# Side-chain swaps in a minibinder against UPF0102 protein DEP77_04100

The target is the UPF0102 protein DEP77_04100 from Bacteroidota.

Target sequence: MSKSNSKSETGKFGEDEAALFLVNKGYEILHRNWRCGKDELDIVALHDEILVVVEVKTRTGTAFGMPWESVDDRKQQAIERAALTYLEAFAIDRDLRFDIVSIIVSPDKDVWIDHIENAFVP

Starting binder: MRIVVEPFDEETKTWTLTATPDGGEPTVIRVYPSRNILEDPERLAEAKRKGKERIKELAKEYFGVDVEIP

Predicted structure:
Amino acid sequence: MSKSNSKSETGKFGEDEAALFLVNKGYEILHRNWRCGKDELDIVALHDEILVVVEVKTRTGTAFGMPWESVDDRKQQAIERAALTYLEAFAIDRDLRFDIVSIIVSPDKDVWIDHIENAFVP
Amino acid sequence: MRIVVEPFDEETKTWTLTATPDGGEPTVIRVYPSRNILEDPERLAEAKRKGKERIKELAKEYFGVDVEIP
């Protein structure tokens, strides 16, 4: 109850905010929380003829003063693997881009959005 | 790696950092105040001060570099 309840509510808020943000920027949301075995894609969207896979992170308060807690190598590989499966499953012949959207709620209740385009590059 | 930081863009209401590796595609970090901040002039003014620090934090965390904000 405590662990899954709190995480689920925070994650759901962040994903809802990220989806709204992307739609307002002209993205077309294709799927949310698409599962591929043990892996999951938070948001899959189209924008400018590119298939964009978006990992959503939600942070609250100053306890997240460490924005470097981004996607590590293992998570990145899982997302890439799931994205390739998505392209095959839906027969999509488009360029692929991986983004991160961070939804940050500050202590004064301001909401900030960090959008990292092409986050998985050398 | 080439890193370019742009001043706050009054038209788009964003701070932008672009990191371009040699021979690769750029990574673009954009920082947005949410809609409720953009609709309140006092909060937007405060956000402009805070946004500079956020870009500097992201540059340090993501690329390990210290940047100047124009």
């Amino acid at each position: 109850m405590s662990k899954s309840n709190s995480k689920s509510e925070t994650g759901k808020f962040g994903e809802d905010e990220a989806a709204l943000f992307l739609v307002n920027k002209g993205y077309e949301i294709l799927h949310r929380n698409w599962r591929c075995g043990k892996d999951e894609l938070d948001i899959v969207a189209l924008h400018d003829e590119i298939l964009v896979v978006v990992e959503v992170k939600t942070r609250t308060g100053t306890a997240f003063g460490m924005p470097w807690e981004s996607v590590d190598d293992r998570k990145q590989q899982a997302i890439e693997r799931a994205a390739l499966t998505y392209l095959e499953a839906f027969a999509i012949d488009r360029d692929l881009r991986f983004d991160i959207v961070s939804i940050i709620v500050s202590p004064d209740k301001d909401v900030w959005i960090d959008h990292i385009e092409n986050a998985f590059v050398p | 790696m080439r890193i370019v930081v742009e001043p706050f863009d009054e038209e788009t209401k964003t701070w932008t950092l672009t990191a371009t590796p040699d021979g690769g595609e750029p990574t673009v970090i954009r920082v947005y105040p949410s809609r409720n901040i953009l609709e309140d002039p006092e909060r937007l003014a405060e956000a402009k001060r805070k946004g500079k620090e956020r870009i500097k934090e992201l540059a340090k965390e993501y690329f390990g570099v210290d940047v100047e904000i124009p």

None of these binders has been made or assayed, so every structure and every effect on binding is a prediction.

## Design 1: V28→I/R54→L/L58→F

On the binder's third strand, V28 pairs backbones with target E117 and packs against it. In the second helix, R54 grazes target I104, W112 and D114, while L58 rests on target P67. Predicted binding is essentially unchanged, so the starting binder remains the template, the best design so far.

I28 keeps the pairing but loses the packing, while L54 finds target M66 and F58 finds target W68. These hydrophobic contacts may offset the losses, which include the backbone bond from binder S34 to target V111.

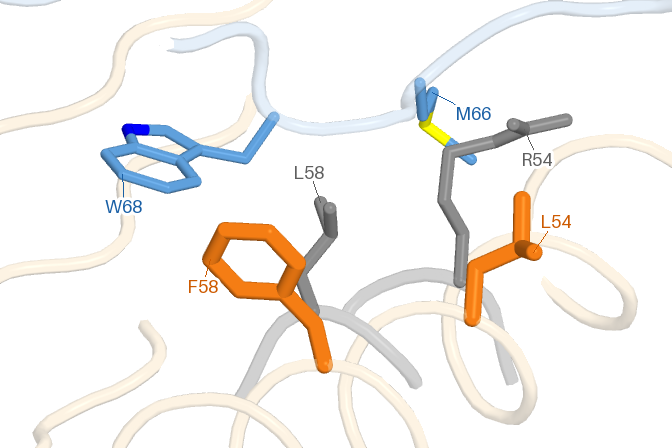
R54→L/L58→F near target M66 and W68, with the old binder laid onto the new pose, old side chains gray, new ones orange and target residues blue. Here and below, any dashes link polar atoms that lie close in one sampled model; the description keeps to bonds found in a majority of the models.

## Design 2: R30→K/A47→L/E61→I

Binder R30, on the third strand, pairs backbones with target H115 and forms a salt bridge to target E117. In the second helix, A47 sits against target W112 and E61 skims target W68. The design underperforms in silico.

K30 preserves both interactions and I61 reaches target M66, but L47 hardly meets W112, and binder Y62 loses its hydrogen bond to the backbone of target A119. Leucine may be too bulky to fit where alanine does.

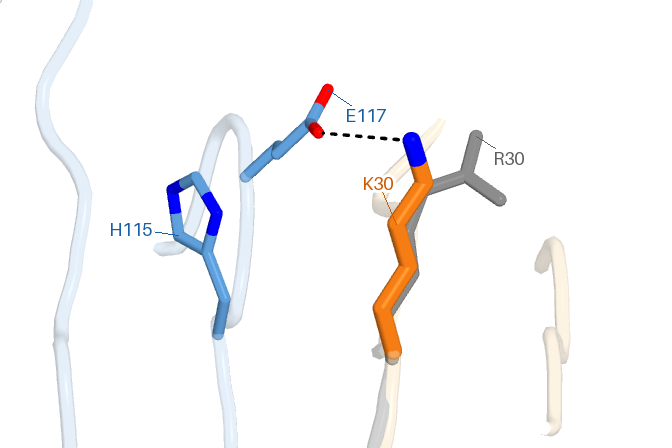
R30→K beside target H115 and E117.

## Design 3: K50→I

K50, in the binder's second helix, lies against target W112. With isoleucine there, predicted affinity rises, and this design becomes the template.

I50 keeps the tryptophan contact and adds target F64. A branched hydrocarbon probably suits these two aromatic rings better than a flexible side chain whose charged tip needs water.

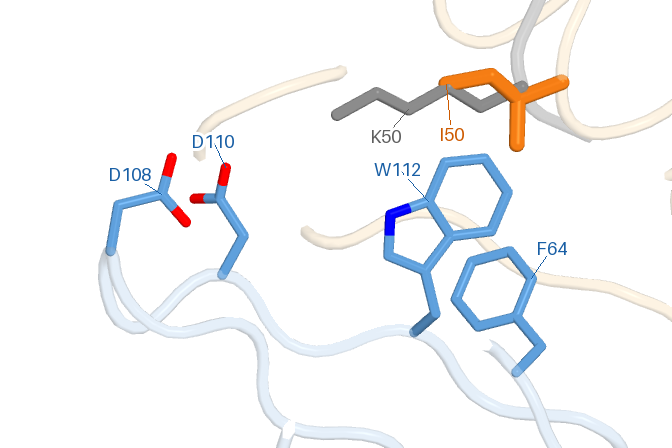
K50→I with target F64, D108, D110 and W112.

## Design 4: P26→V/P33→F/E57→K

Two loop prolines flank the binder's third strand: P26 hydrogen-bonds through its backbone to target N118, and P33 leans on target W112. E57, in the second helix, only brushes target M66. Predicted binding is sharply reduced.

V26 and F33 keep the prolines' contacts and K57 packs against M66, yet binder V31 comes off W112 and binder Y32 stops packing against target K25. The prolines may help hold the strand in position, though neither is changed alone.

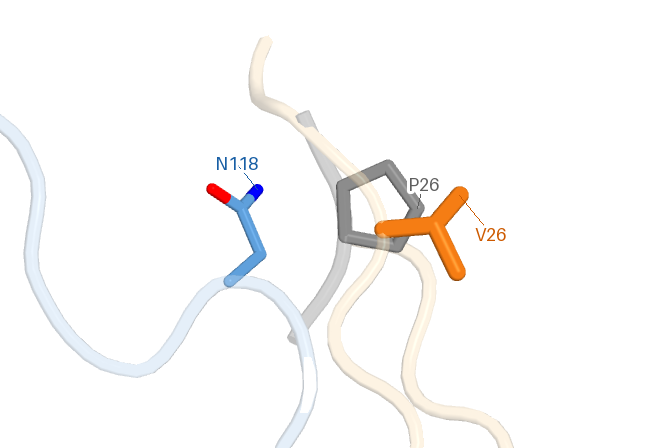
P26→V next to target N118.

## Design 5: N36→R

N36, in the binder's first helix, makes only glancing contact with target D110. The arginine variant is predicted to bind more weakly.

R36 gains a salt bridge to D110 and a hydrogen bond to the backbone of target D108. Elsewhere, binder R54 loses the contacts with target F64 and G65 that it has in the template, and binder L58 leaves target P67. The local gain seems to be paid for along the second helix.

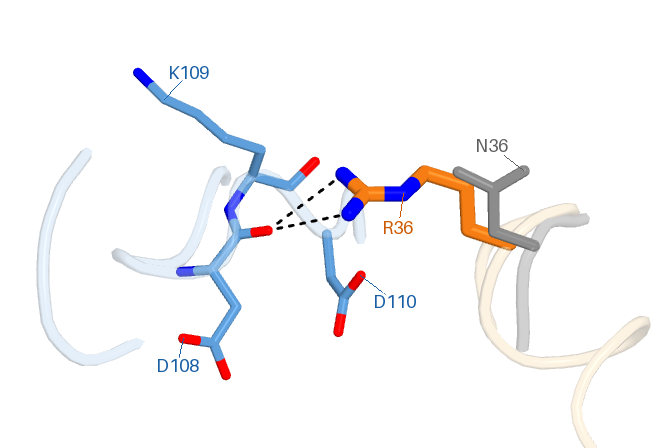
N36→R with target D108, K109 and D110.

## Design 6: N36→L/Y62→K

Binder N36 lies at the fringe of target D110. Y62, in the second helix, packs against target W68 and hydrogen-bonds to the backbone of target A119. The predicted effect is negative.

L36 remains peripheral, and K62 keeps the hydrogen bond but gives up W68. Losing the aromatic packing is a plausible cost, as is the departure of binder R54 from target F64 and G65.

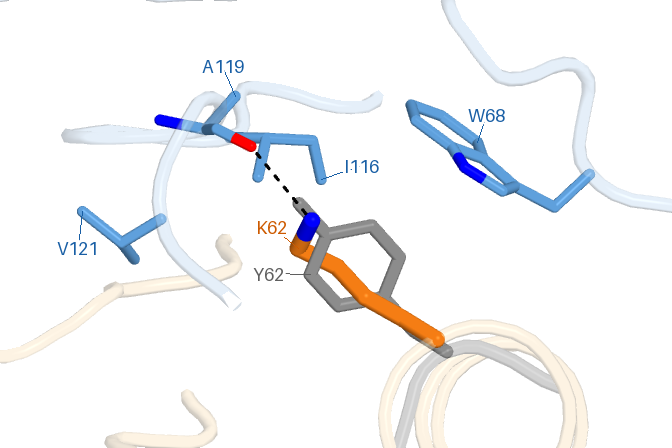
Y62→K among target W68, I116, A119 and V121.

## Design 7: S34→T/K56→R

S34, in the loop after the binder's third strand, pairs backbones with target V111 and packs against it. K56, in the second helix, has no stable partner on the target. Predicted affinity falls.

T34 makes the same contacts as serine, and R56 stays unengaged, so the contacts do not explain the drop.

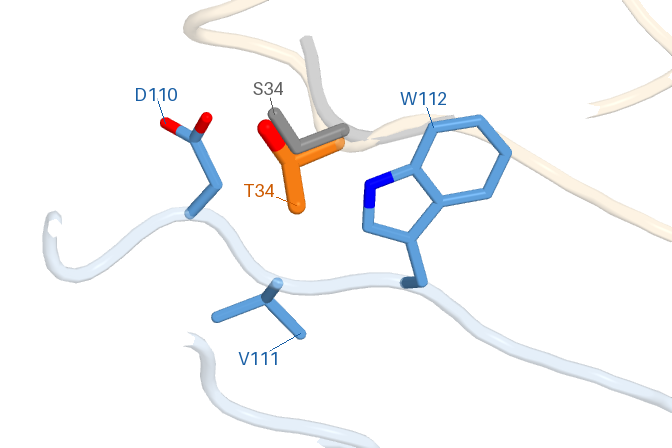
S34→T beside target D110, V111 and W112.

## Design 8: S34→T/N36→R

Two earlier swaps are combined, at binder S34, which lies on target V111, and binder N36, which grazes target D110. This design is predicted to bind much more weakly than the template.

T34 holds V111 and R36 again engages target D108 and D110, while binder R54 again loses target F64 and G65. The drop exceeds that of N36→R alone, suggesting that threonine carries its own cost.

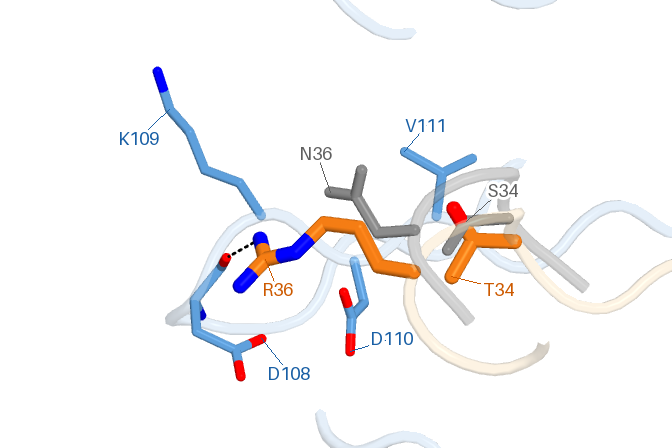
S34→T/N36→R with target D108, K109, D110 and V111.

## Design 9: T27→I/R30→K/S34→I

On the binder's third strand, T27 hydrogen-bonds to the backbone of target N118, and R30 engages target H115 and E117 close to the like charge of target K25. Binder S34 pairs with target V111. The design underperforms by a wide margin in silico.

I27 has no hydroxyl to make threonine's bond, and the hydrogen bonds from binder E25 to N118 and from binder Y32 to K25 also go. K30 keeps its bonds, and I34 adds packing against target I113. The lost polar contacts along the strand may outweigh that gain.

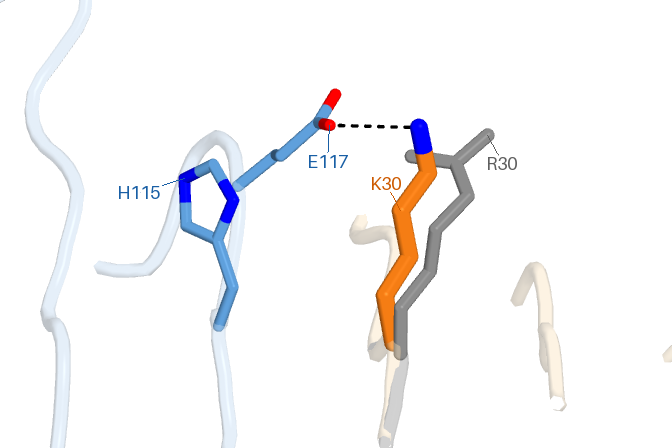
R30→K with target H115 and E117.

## Design 10: R30→M/S34→A/R43→L

Binder R30 forms a salt bridge with target E117, and R43, in the second helix, forms another with target D110. Binder S34 sits on target V111. The predicted effect is strongly negative.

No reliable pose emerges, so new contacts cannot be read. Removing two salt bridges at once is a plausible cause, though the alanine may contribute.

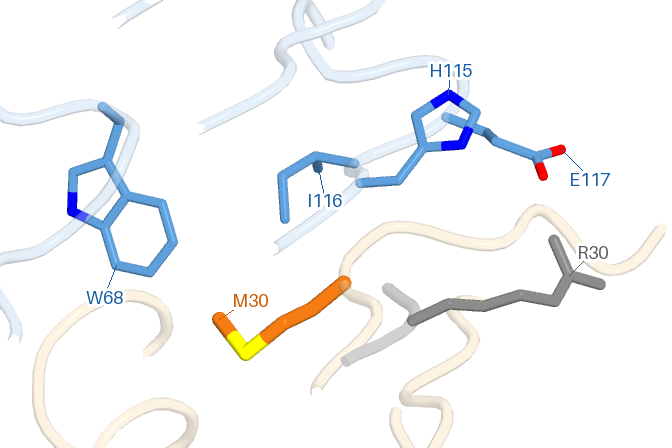
R30→M, with the variant laid onto the earlier design's pose, near target W68, H115, I116 and E117.

## Design 11: I37→D/R43→W/E61→V

I37, in the binder's first helix, packs against target D110 and W112. Binder R43 pairs its charge with D110, and binder E61 lies against target M66 and W68. Predicted binding is reduced.

D37 disengages, W43 trades the salt bridge for packing against W112, and V61 retains only W68. Adding an acid and removing a base near D110 probably makes a poor electrostatic match.

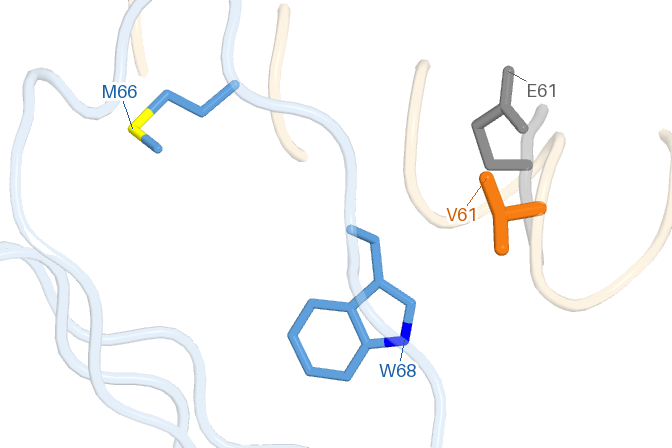
E61→V beside target M66 and W68.

## Design 12: V28→A/R54→E/E61→Q

Binder V28 rests on target E117, and binder E61 on target M66 and W68. Binder R54 touches target F64, bonds to the backbone of target G65 and forms a salt bridge with target D114. Here predicted affinity falls.

E54 finds a salt bridge to target R59 and hydrogen bonds to G65 and W68, while Q61 engages target P67 and W68. However, E54 also puts a negative charge beside D114, and A28 loses its packing. Either could outweigh the new bonds.

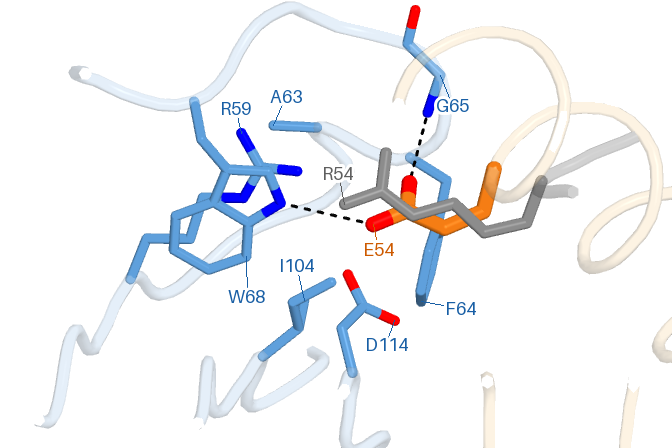
R54→E among target R59, F64, G65, W68 and D114.

## Design 13: S34→T

The only swap is at binder S34, the loop residue paired with target V111. The variant underperforms in silico.

T34 adds a hydrogen bond to the V111 backbone and packing against target I113, while binder R54 slips off target F64. Threonine is thus unfavorable by itself despite its extra contacts, perhaps because a β-branched side chain strains this loop.

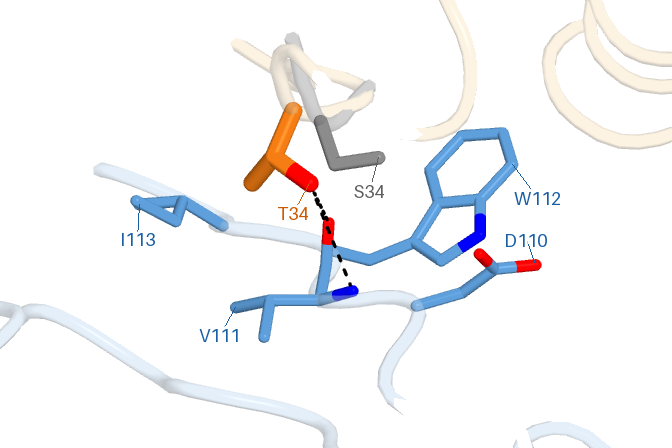
S34→T with target D110, V111, W112 and I113.

## Design 14: S34→T/R43→I/Y62→N

In the template, S34 pairs with target V111, R43 bridges to target D110, and Y62 holds target W68 and A119. Predicted affinity falls steeply.

The binder can no longer be placed with confidence. Losing a salt bridge and an aromatic anchor probably compounds the cost of threonine.

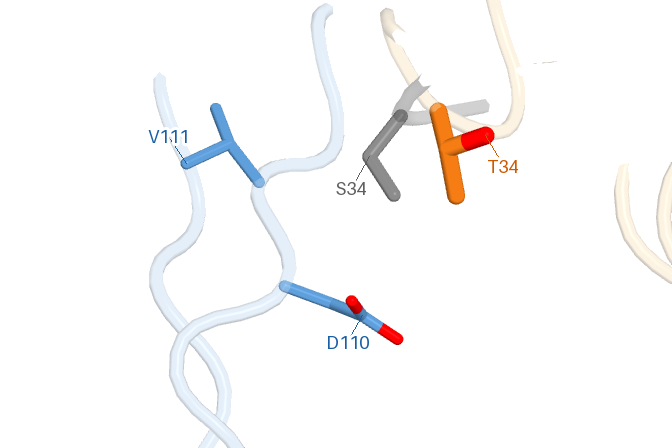
S34→T near target D110 and V111.

## Design 15: E10→D

E10 sits in a binder loop with no lasting target contact. The predicted effect is about neutral, and the template still carries only K50→I.

D10 is equally uninvolved, as one would expect of a conservative swap away from the interface.

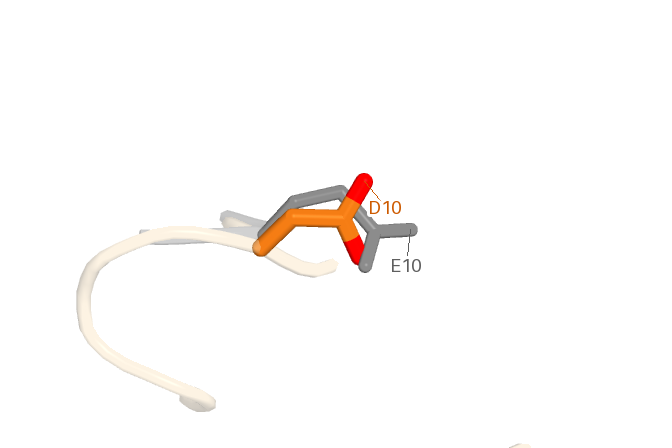
E10→D, with no target residue near enough to draw.

## Design 16: N36→R/D40→S

Binder N36 skims target D110, while D40, in the loop between the binder's helices, has no steady hold on the target. The pair is predicted to bind more weakly.

R36 now packs against D110 without a salt bridge. Binder I37 and R43 both lose D110, and binder R54 loses target F64. The arginine may be displacing more useful partners of the aspartate.

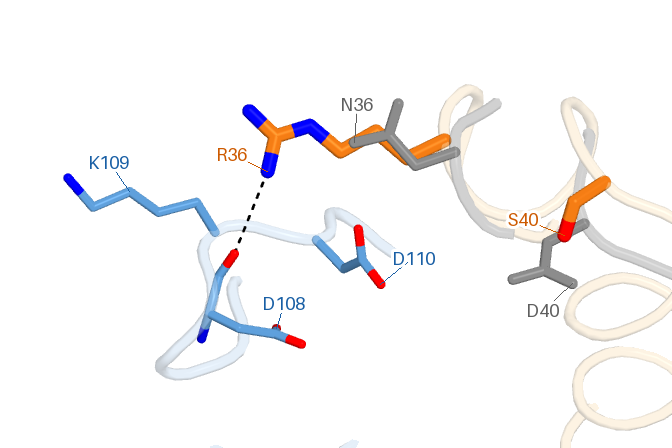
N36→R/D40→S near target D108, K109 and D110.

## Design 17: I37→K/L44→K/K56→R

Binder I37 lies against target D110 and W112, whereas L44 and K56, in the second helix, make no persistent target contact. Predicted binding is improved, and all three swaps enter the template.

K37 forms a salt bridge with D110 as binder R43 loses its own, and binder S34 leaves target V111 to hydrogen-bond with D110. K44 and R56 stay unengaged. Extra positive charge may suit this acidic part of the target, but no single swap can be credited.

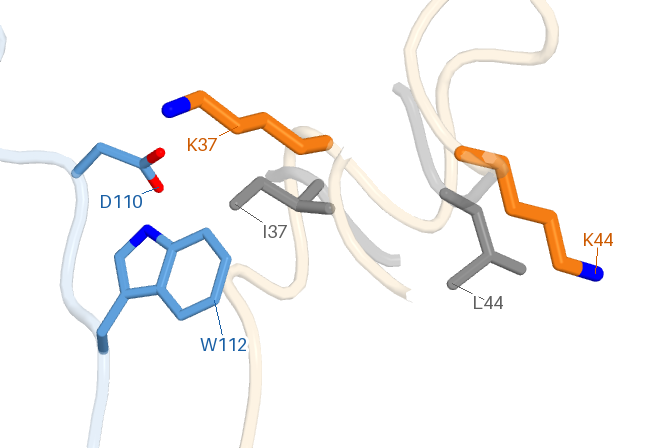
I37→K/L44→K with target D110 and W112.

## Design 18: T14→A/S34→E

T14 lies in a binder loop with no regular target partner. Binder S34 now hydrogen-bonds to target D110 and touches target W112. The design is predicted to bind more tightly, and both swaps are kept.

A14 remains off the interface, E34 packs against D110 and W112, and binder N36 gains packing and a backbone hydrogen bond to D110. Binder K37 loses its salt bridge, and binder R54 loses target F64 and G65. The loop may settle better around D110, but an acid beside an acid is not an obvious gain, and the contacts leave the reason uncertain.

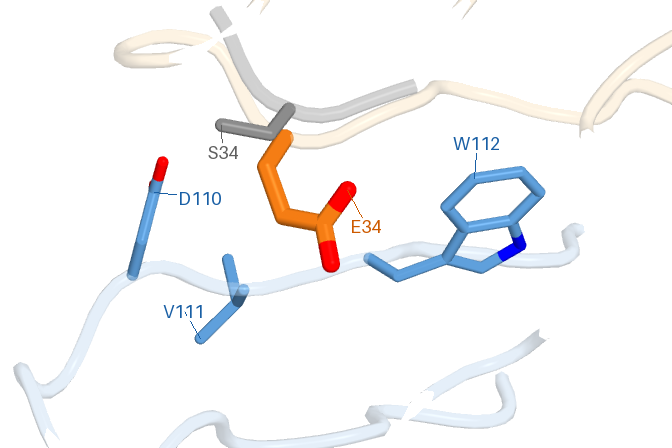
S34→E beside target D110, V111 and W112.

## The final binder and what the target favors

Design 18 is the best overall, carrying T14→A/S34→E/I37→K/L44→K/K50→I/K56→R. It far outperforms the starting binder in silico, and its interface is modelled with confidence.

Final binder: MRIVVEPFDEETKAWTLTATPDGGEPTVIRVYPERNKLEDPERKAEAKRIGKERIRELAKEYFGVDVEIP

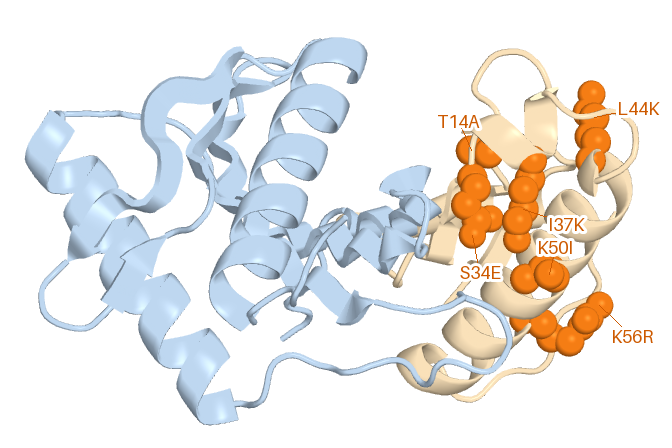
The whole final complex, with the target pale blue, the binder pale orange and the side chains that differ from the start as orange spheres.

The predictions favor a binder strand that extends the target's sheet, with binder V28, R30 and Y32 pairing backbones with target E117, H115 and I113. Side chains reinforce this: a hydroxyl at binder position 27 for target N118, a positive charge at 30 for E117, and tyrosine at 32 for target F21 and K25. The flanking prolines seem best retained.

Beside the strand, the target's aromatic residues call for hydrophobic cover. Binder V31, P33 and I50 pack around target W112, and binder L58 and Y62 meet target W68. Isoleucine at 50, which also reaches target F64, is the only swap with an isolated predicted benefit. Binder R54 supplies a salt bridge to target D114.

Around target D110, the favored binder combines backbone hydrogen bonds from R35 and N36 with E34 and K37, although both swaps arrive alongside others. The predictions argue against threonine at binder position 34 and arginine at 36, each of which adds local contacts yet lowers predicted affinity. Less directly, they discourage combinations that remove binder R43 or Y62, or that put an acid at 37 or 54.